Nanobody variants against a PadR N-terminal domain-containing protein

The target was the transcription regulator PadR N-terminal domain-containing protein from Eubacteriales.

Target sequence: MANKNSFKKGTIELLLLSLLNTEDCYGYQMTQKIKQQSEGLITVTEGALYPILYRLVEQGYVTDYQKPAGKRLMRKYYHLEEDGITYFHSLLDDYHKVQSGVHKILSINLKEPEISQENE

Starting nanobody, numbered sequentially along the chain: EVQLLESGGGEVQPGGSLRLSCAASGFTVSDYVMSWYRQAPGKQREWVSVINSKGLIYYAESVKGRFTISRDNAKNTLYLQMSSLRAEDTAVYYCARLDRRRGLPAYDSWGQGTLVTVKP

A model of the two together, with the target as the first chain:
């Protein structure tokens, strides 16, 4: 059986990059945008989100910085770098190829011919 | 001063072609990530295509195979060659430059847009 966490984890990275491709965001904001834009179908905990952001920062795809969010509040924002935009688009291309391949396989194997049991 | 000026829009029949231009001044197009976006009436602006500073190119799935982004460094101009145009391609088309500085939004400079209308 497929590992739900493994499949979901790769998709979450793509989604985070898609949000940052539009504007700089802070972590909690990204969890809320994913929930809102997916109409609740995809939820991401902060525990799942921050390790992904950490790796993206380590790899140079994203940088972080602090921005005032009120009189005494600082928020850590994330910014998509040029190498990160390239990485995002490569992931998006890969996602579409996988999605297309999955659809082809499912289309073949969900078209069941009428079969007499054990005619063979 | 950074300026972007789109041109080449117009009315076209389904299946037709148009070439959009984005003349840039105040910066060198090949040094930046450049994108085309479009906005249909009553809809949010959507990404169409991107070319990065190294010449890597990506397209939105809805236009892949029909649109070609390019640039002419001698003319400091970004292009979008559109073919096999469809009614859903009707929109105002914008070119945009990625802001390498941190902040919102990710793209800091936009043109005024050029209207493309695909008639029934």
């Amino acid at each position: 059986m497929a590992n739900k966490n493994s499949f979901k984890k790769g998709t979450i990275e793509l989604l985070l990059l898609s949000l940052l491709n539009t504007e700089d965001c802070y972590g909690y904001q990204m969890t809320q945008k994913i929930k809102q834009q997916s109409e609740g179908l995809i939820t991401v905990t902060e525990g799942a989100l921050y390790p992904i952001l950490y790796r993206l920062v380590e790899q140079g795809y994203v940088t972080d910085y602090q921005k005032p969010a009120g009189k005494r509040l600082m928020r850590k924002y994330y910014h998509l770098e040029e190498d990160g935009i390239t990485y995002f688009h490569s992931l998006l291309d890969d996602y579409h190829k996988v999605q297309s391949g999955v659809h082809k396989i499912l289309s073949i194997n969900l078209k069941e011919p009428e079969i007499s049991q054990e005619n063979e | 001063e950074v300026q972007l000026l789109e041109s080449g829009g117009g009315e076209v029949q389904p299946g037709g072609s148009l070439r959009l231009s984005c003349a840039a001044s105040g910066f060198t197009v090949s040094d930046y990530v450049m994108s085309w976006y479009r906005q249909a009436p009553g809809k949010q602006r959507e990404w169409v295509s991107v070319i990065n500073s190294k010449g890597l190119i990506y397209y939105a799935e809805s236009v892949k195979g029909r649109f070609t982004i390019s640039r002419d460094n001698a003319k400091n101009t970004l292009y979008l060659q559109m073919s096999s145009l469809r009614a859903e391609d009707t929109a105002v088309y914008y070119c945009a430059r990625l802001d390498r500085r941190r902040g919102l939004p990710a793209y800091d400079s936009w043109g005024q847009g050029t209207l493309v209308t695909v008639k029934p």

All structures and binding outcomes described here were predicted by computation, and none was measured.

(1) Swapping serine 53 to glutamate and arginine 100 to tryptophan gave a variant that ranked lower than the start, which remained the current lead. Binder Ser53 in CDR2 had hydrogen-bonded to target Glu82, and Arg100 in CDR3 had formed a salt bridge with it. The variant could not be placed reliably. Bringing an acid near Glu82 while removing its positive partner was plausibly unfavorable.

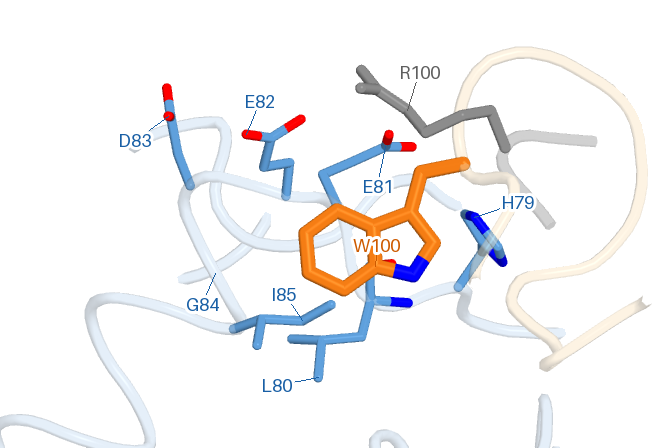
Arginine 100 (gray) to tryptophan (orange), laid onto the earlier pose, with target His79 through Ile85 in blue. Dashes in these pictures mark polar contacts in a single prediction; the discussion ignores those that don't recur across predictions.

(2) Arginine 101 to tyrosine with proline 105 to serine came out behind in the prediction. In CDR3, Arg101 had only grazed target His79, and Pro105 target Thr22 and Glu23. No dependable pose emerged, and such faint contacts did not explain the drop.

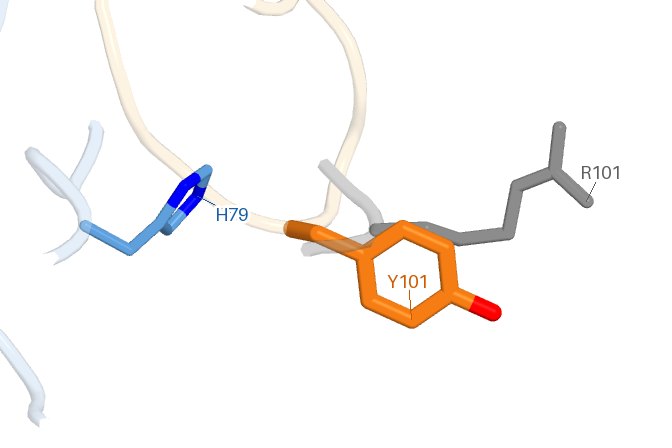
Arginine 101 to tyrosine, laid onto the earlier pose, beside target His79.

(3) With serine 53 to threonine and leucine 98 to tyrosine, the variant ranked higher and became the current lead. In CDR3, Tyr98 kept leucine's packing against target Ile85 and added a hydrogen bond to the backbone of target Leu80, which a leucine side chain cannot make. Binder Thr53 only brushed target Glu82, without serine's hydrogen bonds. The contacts pointed toward tyrosine, but neither swap was tested alone.

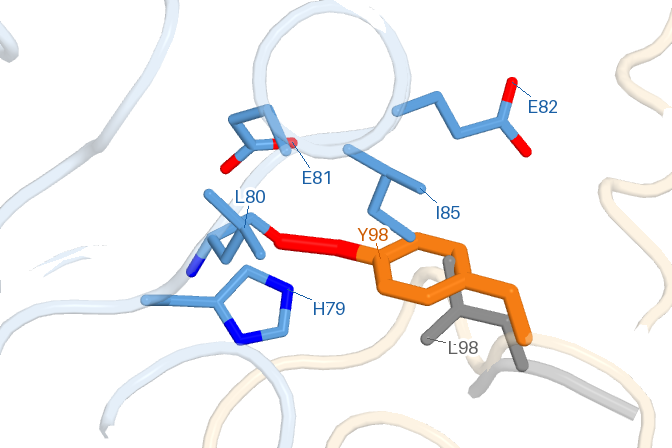
Leucine 98 to tyrosine, with target Leu80, Glu82 and Ile85.

(4) Tyrosine 107 to threonine ranked far lower. Binder Tyr107, in CDR3, had scarcely reached target Asn21, yet the variant's placement became uncertain. That marginal contact did not account for so large an effect.

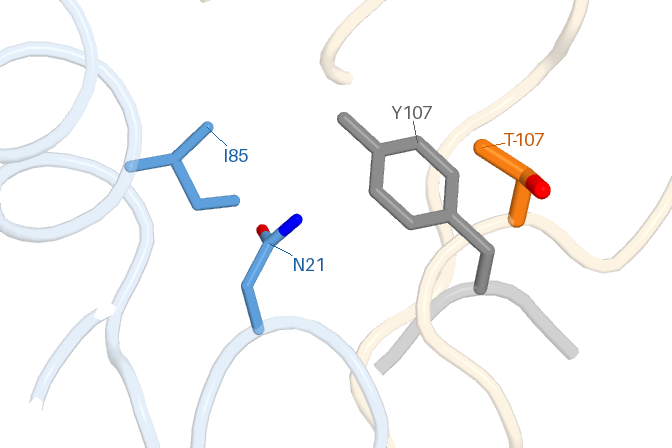
Tyrosine 107 to threonine, near target Asn21 and Ile85.

(5) Combining threonine 53 to phenylalanine with arginine 101 to threonine put the variant far behind in the prediction. The replaced residues had lightly touched target Glu82 and His79, respectively, and the variant had no trustworthy pose. An aromatic ring may have fitted poorly beside the glutamate, although the swaps were not separated.

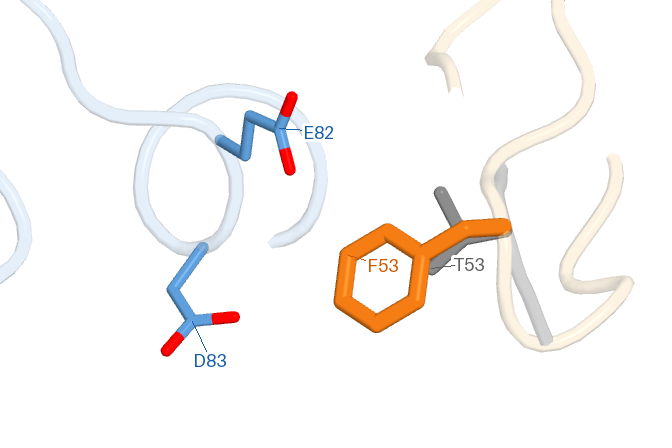
Threonine 53 to phenylalanine, beside target Glu82 and Asp83.

(6) Tyrosine 58 to valine with tyrosine 107 to alanine came out ahead in the prediction, and both were carried forward. In CDR2, Tyr58 had rested on target His89, Ser90 and Asp93, whereas Val58 covered Thr86, His89 and Ser90 of the same helix. Binder Ala107 made no steady contact.

Elsewhere, binder Lys54 gained a salt bridge to target Asp83, while binder Asn52 and Leu56 settled against target Thr86, Asn52 giving up its hydrogen bond there. Binder Tyr98 lost its bond to target Leu80, and binder Glu61 its contact with target His96. The smaller valine may have let CDR2 reseat on the helix, though neither swap could be credited alone. The contacts did not show why alanine was tolerated at 107 here when threonine had not been.

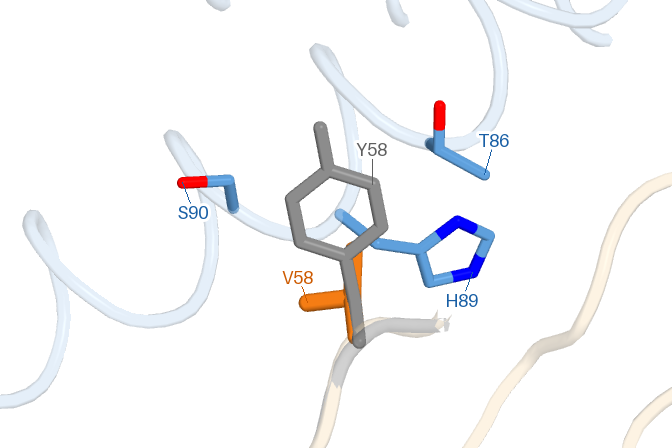
Tyrosine 58 to valine, with the old binder laid onto the new pose, beside target Thr86, His89 and Ser90.

(7) Valine 58 to glycine ranked far below the current lead. Glycine removed the side chain that had lain against target Thr86, His89 and Ser90, and no convincing pose remained. The lost packing, perhaps with a more flexible backbone, was a likely cause.

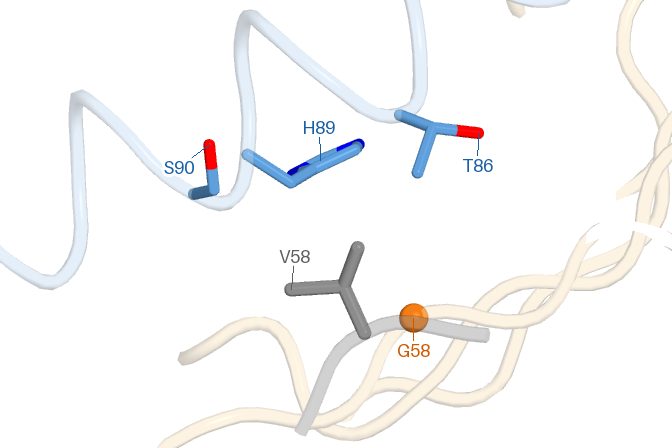
Valine 58 to glycine, facing target Thr86, His89 and Ser90.

(8) The swap of arginine 100 to leucine fell far behind in the prediction. In the current lead, binder Arg100 hydrogen-bonded to the backbones of target Leu20 and Asn21, leaned on Asn21 and paired with target Asp24. A leucine side chain offers neither charge nor hydrogen bonds, which probably explained why the variant could not be positioned with confidence.

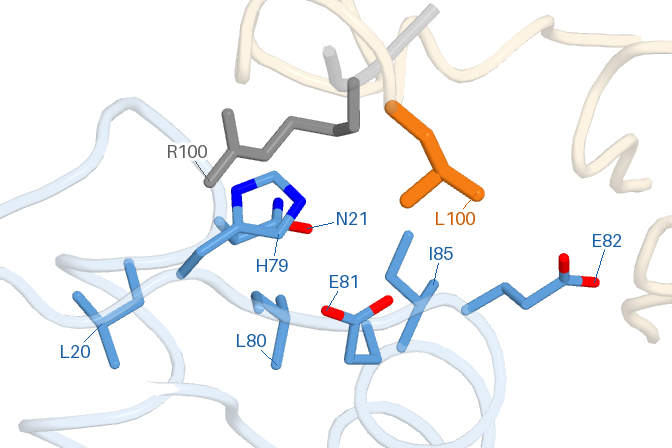
Arginine 100 to leucine, among target Leu20, Asn21, His79 and Ile85.

(9) Valine 33 to tryptophan together with threonine 53 to valine ranked far lower. Val33 in CDR1 had packed against target Glu82 and Ile85. Binder Thr53, in the current lead's pose, lay against Glu82 and hydrogen-bonded to it through both backbone and side chain. The variant's pose was uncertain, but crowding by tryptophan or loss of the threonine hydroxyl could each have contributed.

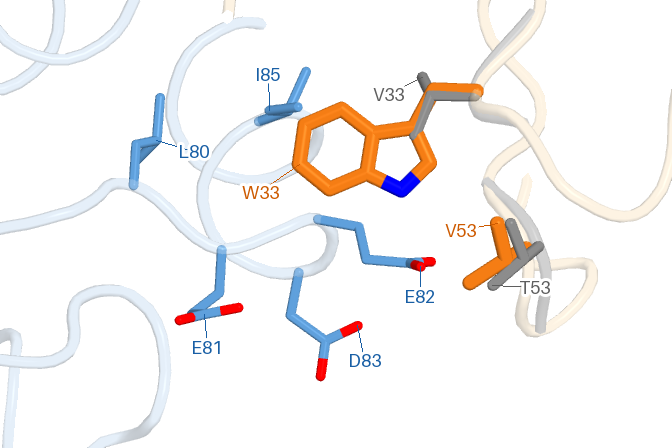
Valine 33 to tryptophan and threonine 53 to valine, laid onto the earlier pose, near target Glu82 and Ile85.

(10) A variant with threonine 53 to serine and arginine 101 to tyrosine ranked lower. Binder Ser53 preserved the hydrogen bonds to target Glu82 but not the packing, while Tyr101 only skimmed target Asp24 and His79. Threonine's methyl group may have mattered, although Tyr101 had also been present in the lower-ranked variant 2.

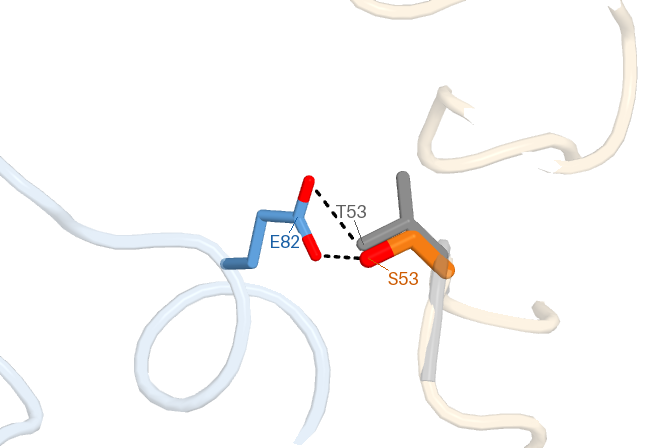
Threonine 53 to serine, next to target Glu82.

(11) Leucine 56 to isoleucine came out about level in the prediction, so the current lead was kept. Both side chains at this CDR2 position rested against target Thr86, as might be expected of nonpolar residues of equal size.

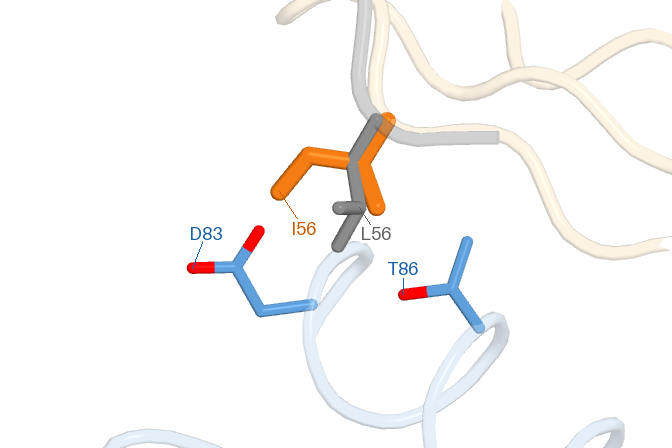
Leucine 56 to isoleucine, with target Asp83 and Thr86.

(12) Pairing valine 58 to leucine with glycine 103 to tyrosine left the variant far behind in the prediction. Binder Val58 had covered target Thr86, His89 and Ser90, and the backbone of Gly103 in CDR3 had hydrogen-bonded to target Asp24. No reliable complex was obtained. Glycine permits backbone shapes that other residues resist, so the loop may have been strained, though leucine could also have fitted the helix poorly.

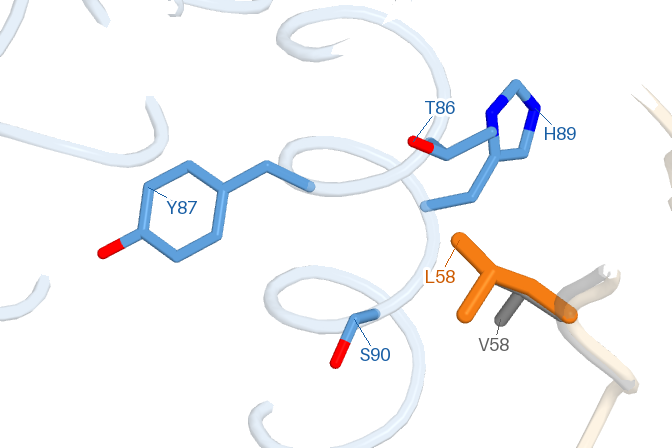
Valine 58 to leucine, laid onto the earlier pose, against target Thr86, His89 and Ser90.

(13) Threonine 53 to arginine ranked far lower. Threonine's packing and hydrogen bonds at target Glu82 gave way to an unresolved pose. Although arginine's charge complements glutamate, a close fit by a small residue appeared to matter more here.

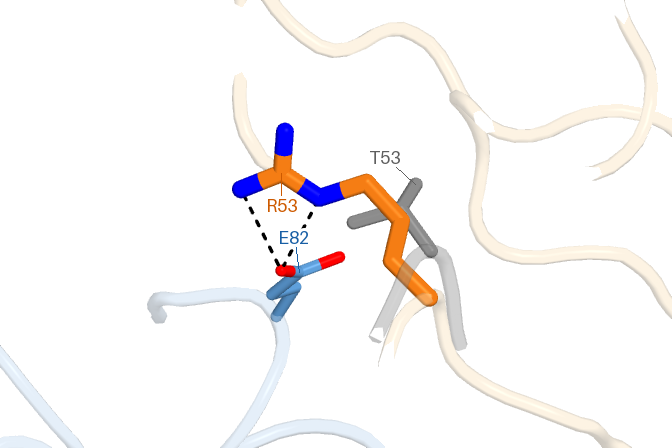
Threonine 53 to arginine, beside target Glu82.

(14) Leucine 56 to valine came out ahead in the prediction and became the current lead. Binder Val56 packed against target Thr86, as leucine and isoleucine had, so the contacts alone did not explain the gain. The shorter side chain may have sat more comfortably on the helix.

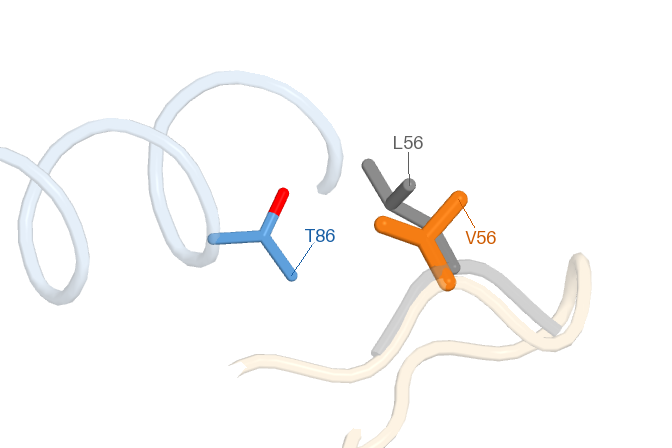
Leucine 56 to valine, facing target Thr86.

(15) With arginine 100 to glutamine and glycine 103 to tryptophan, the variant ranked far lower. Binder Arg100 had by now been hydrogen-bonding to target Asn21 and, through its own backbone, His79, while packing against Asn21 and Ile85. Binder Gly103 had retained its bond to target Asp24. The variant lacked a credible pose, possibly reflecting glutamine's shorter reach, tryptophan's bulk or both.

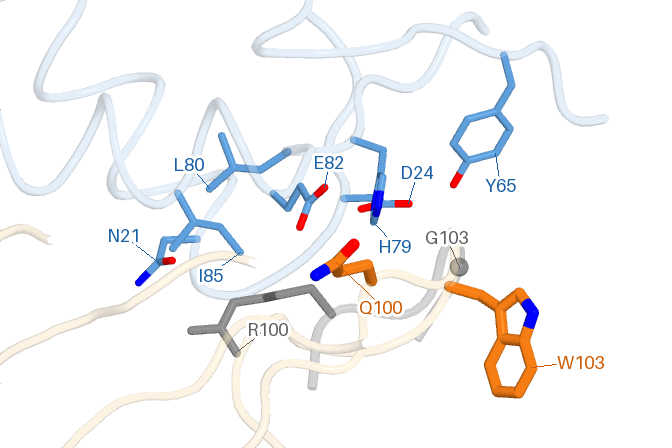
Arginine 100 to glutamine and glycine 103 to tryptophan, with target Asn21, Asp24, His79 and Ile85.

(16) Threonine 53 to serine with arginine 101 to glycine came out behind in the prediction. Binder Ser53 again kept the hydrogen bonds to target Glu82 without the packing, and Gly101, like arginine, hardly met target His79. Binder Lys64 also ceased to lie near the like-charged target Lys97. Any relief there was apparently outweighed, perhaps by the missing methyl group or a looser CDR3.

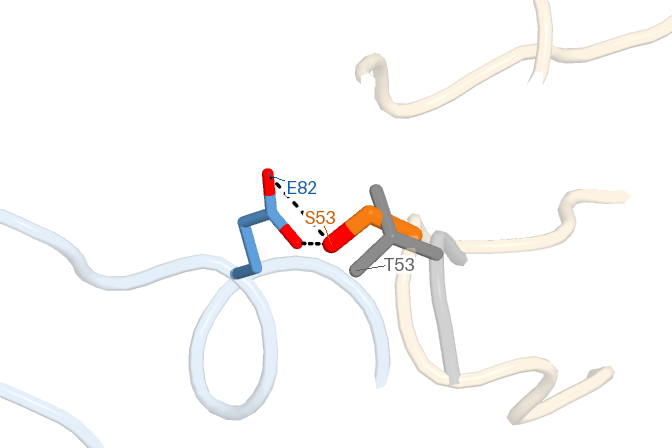
Threonine 53 to serine, with target Glu82.

Variant 14 was the best overall and ranked far higher than the start, with moderate confidence in its predicted interface. It carried serine 53 to threonine, leucine 56 to valine, tyrosine 58 to valine, leucine 98 to tyrosine and tyrosine 107 to alanine.

Final sequence: EVQLLESGGGEVQPGGSLRLSCAASGFTVSDYVMSWYRQAPGKQREWVSVINTKGVIVYAESVKGRFTISRDNAKNTLYLQMSSLRAEDTAVYYCARYDRRRGLPAADSWGQGTLVTVKP

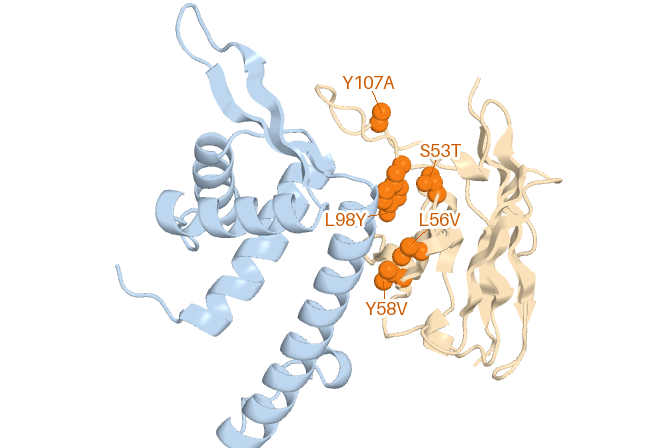
The whole final complex, with the target pale blue, the binder pale orange and side chains differing from the start as orange spheres.

The predictions favored compact binder side chains along the target helix from Glu82 to Ser90. Thr53 offered both hydrogen bonding and packing to target Glu82, while Val56 and Val58 supplied nonpolar contact around target Thr86. Binder Val33, Trp47, Val50, Asn52 and Tyr98 completed this surface, with Tyr98 hydrogen-bonded to target His89. Binder Lys54, Glu61 and Lys64 formed salt bridges with target Asp83, Lys97 and Asp93, respectively, although these were never varied and the latter two also lay near like charges.

In CDR3, the predictions favored a long hydrogen-bond donor, Arg100, reaching target Asn21. Alongside it, binder Arg102 engaged target Thr63, Tyr65 and His79, and the backbones of binder Gly103 and Ala106 bonded to target Asp24 and Thr22.

Single swaps argued against arginine at binder position 53, glycine at 58, leucine at 100 and threonine at 107. Bulky aromatics at 33, 53 or 103 and replacements of Arg101 also ranked lower, but only in paired swaps, so the case for avoiding them was less certain.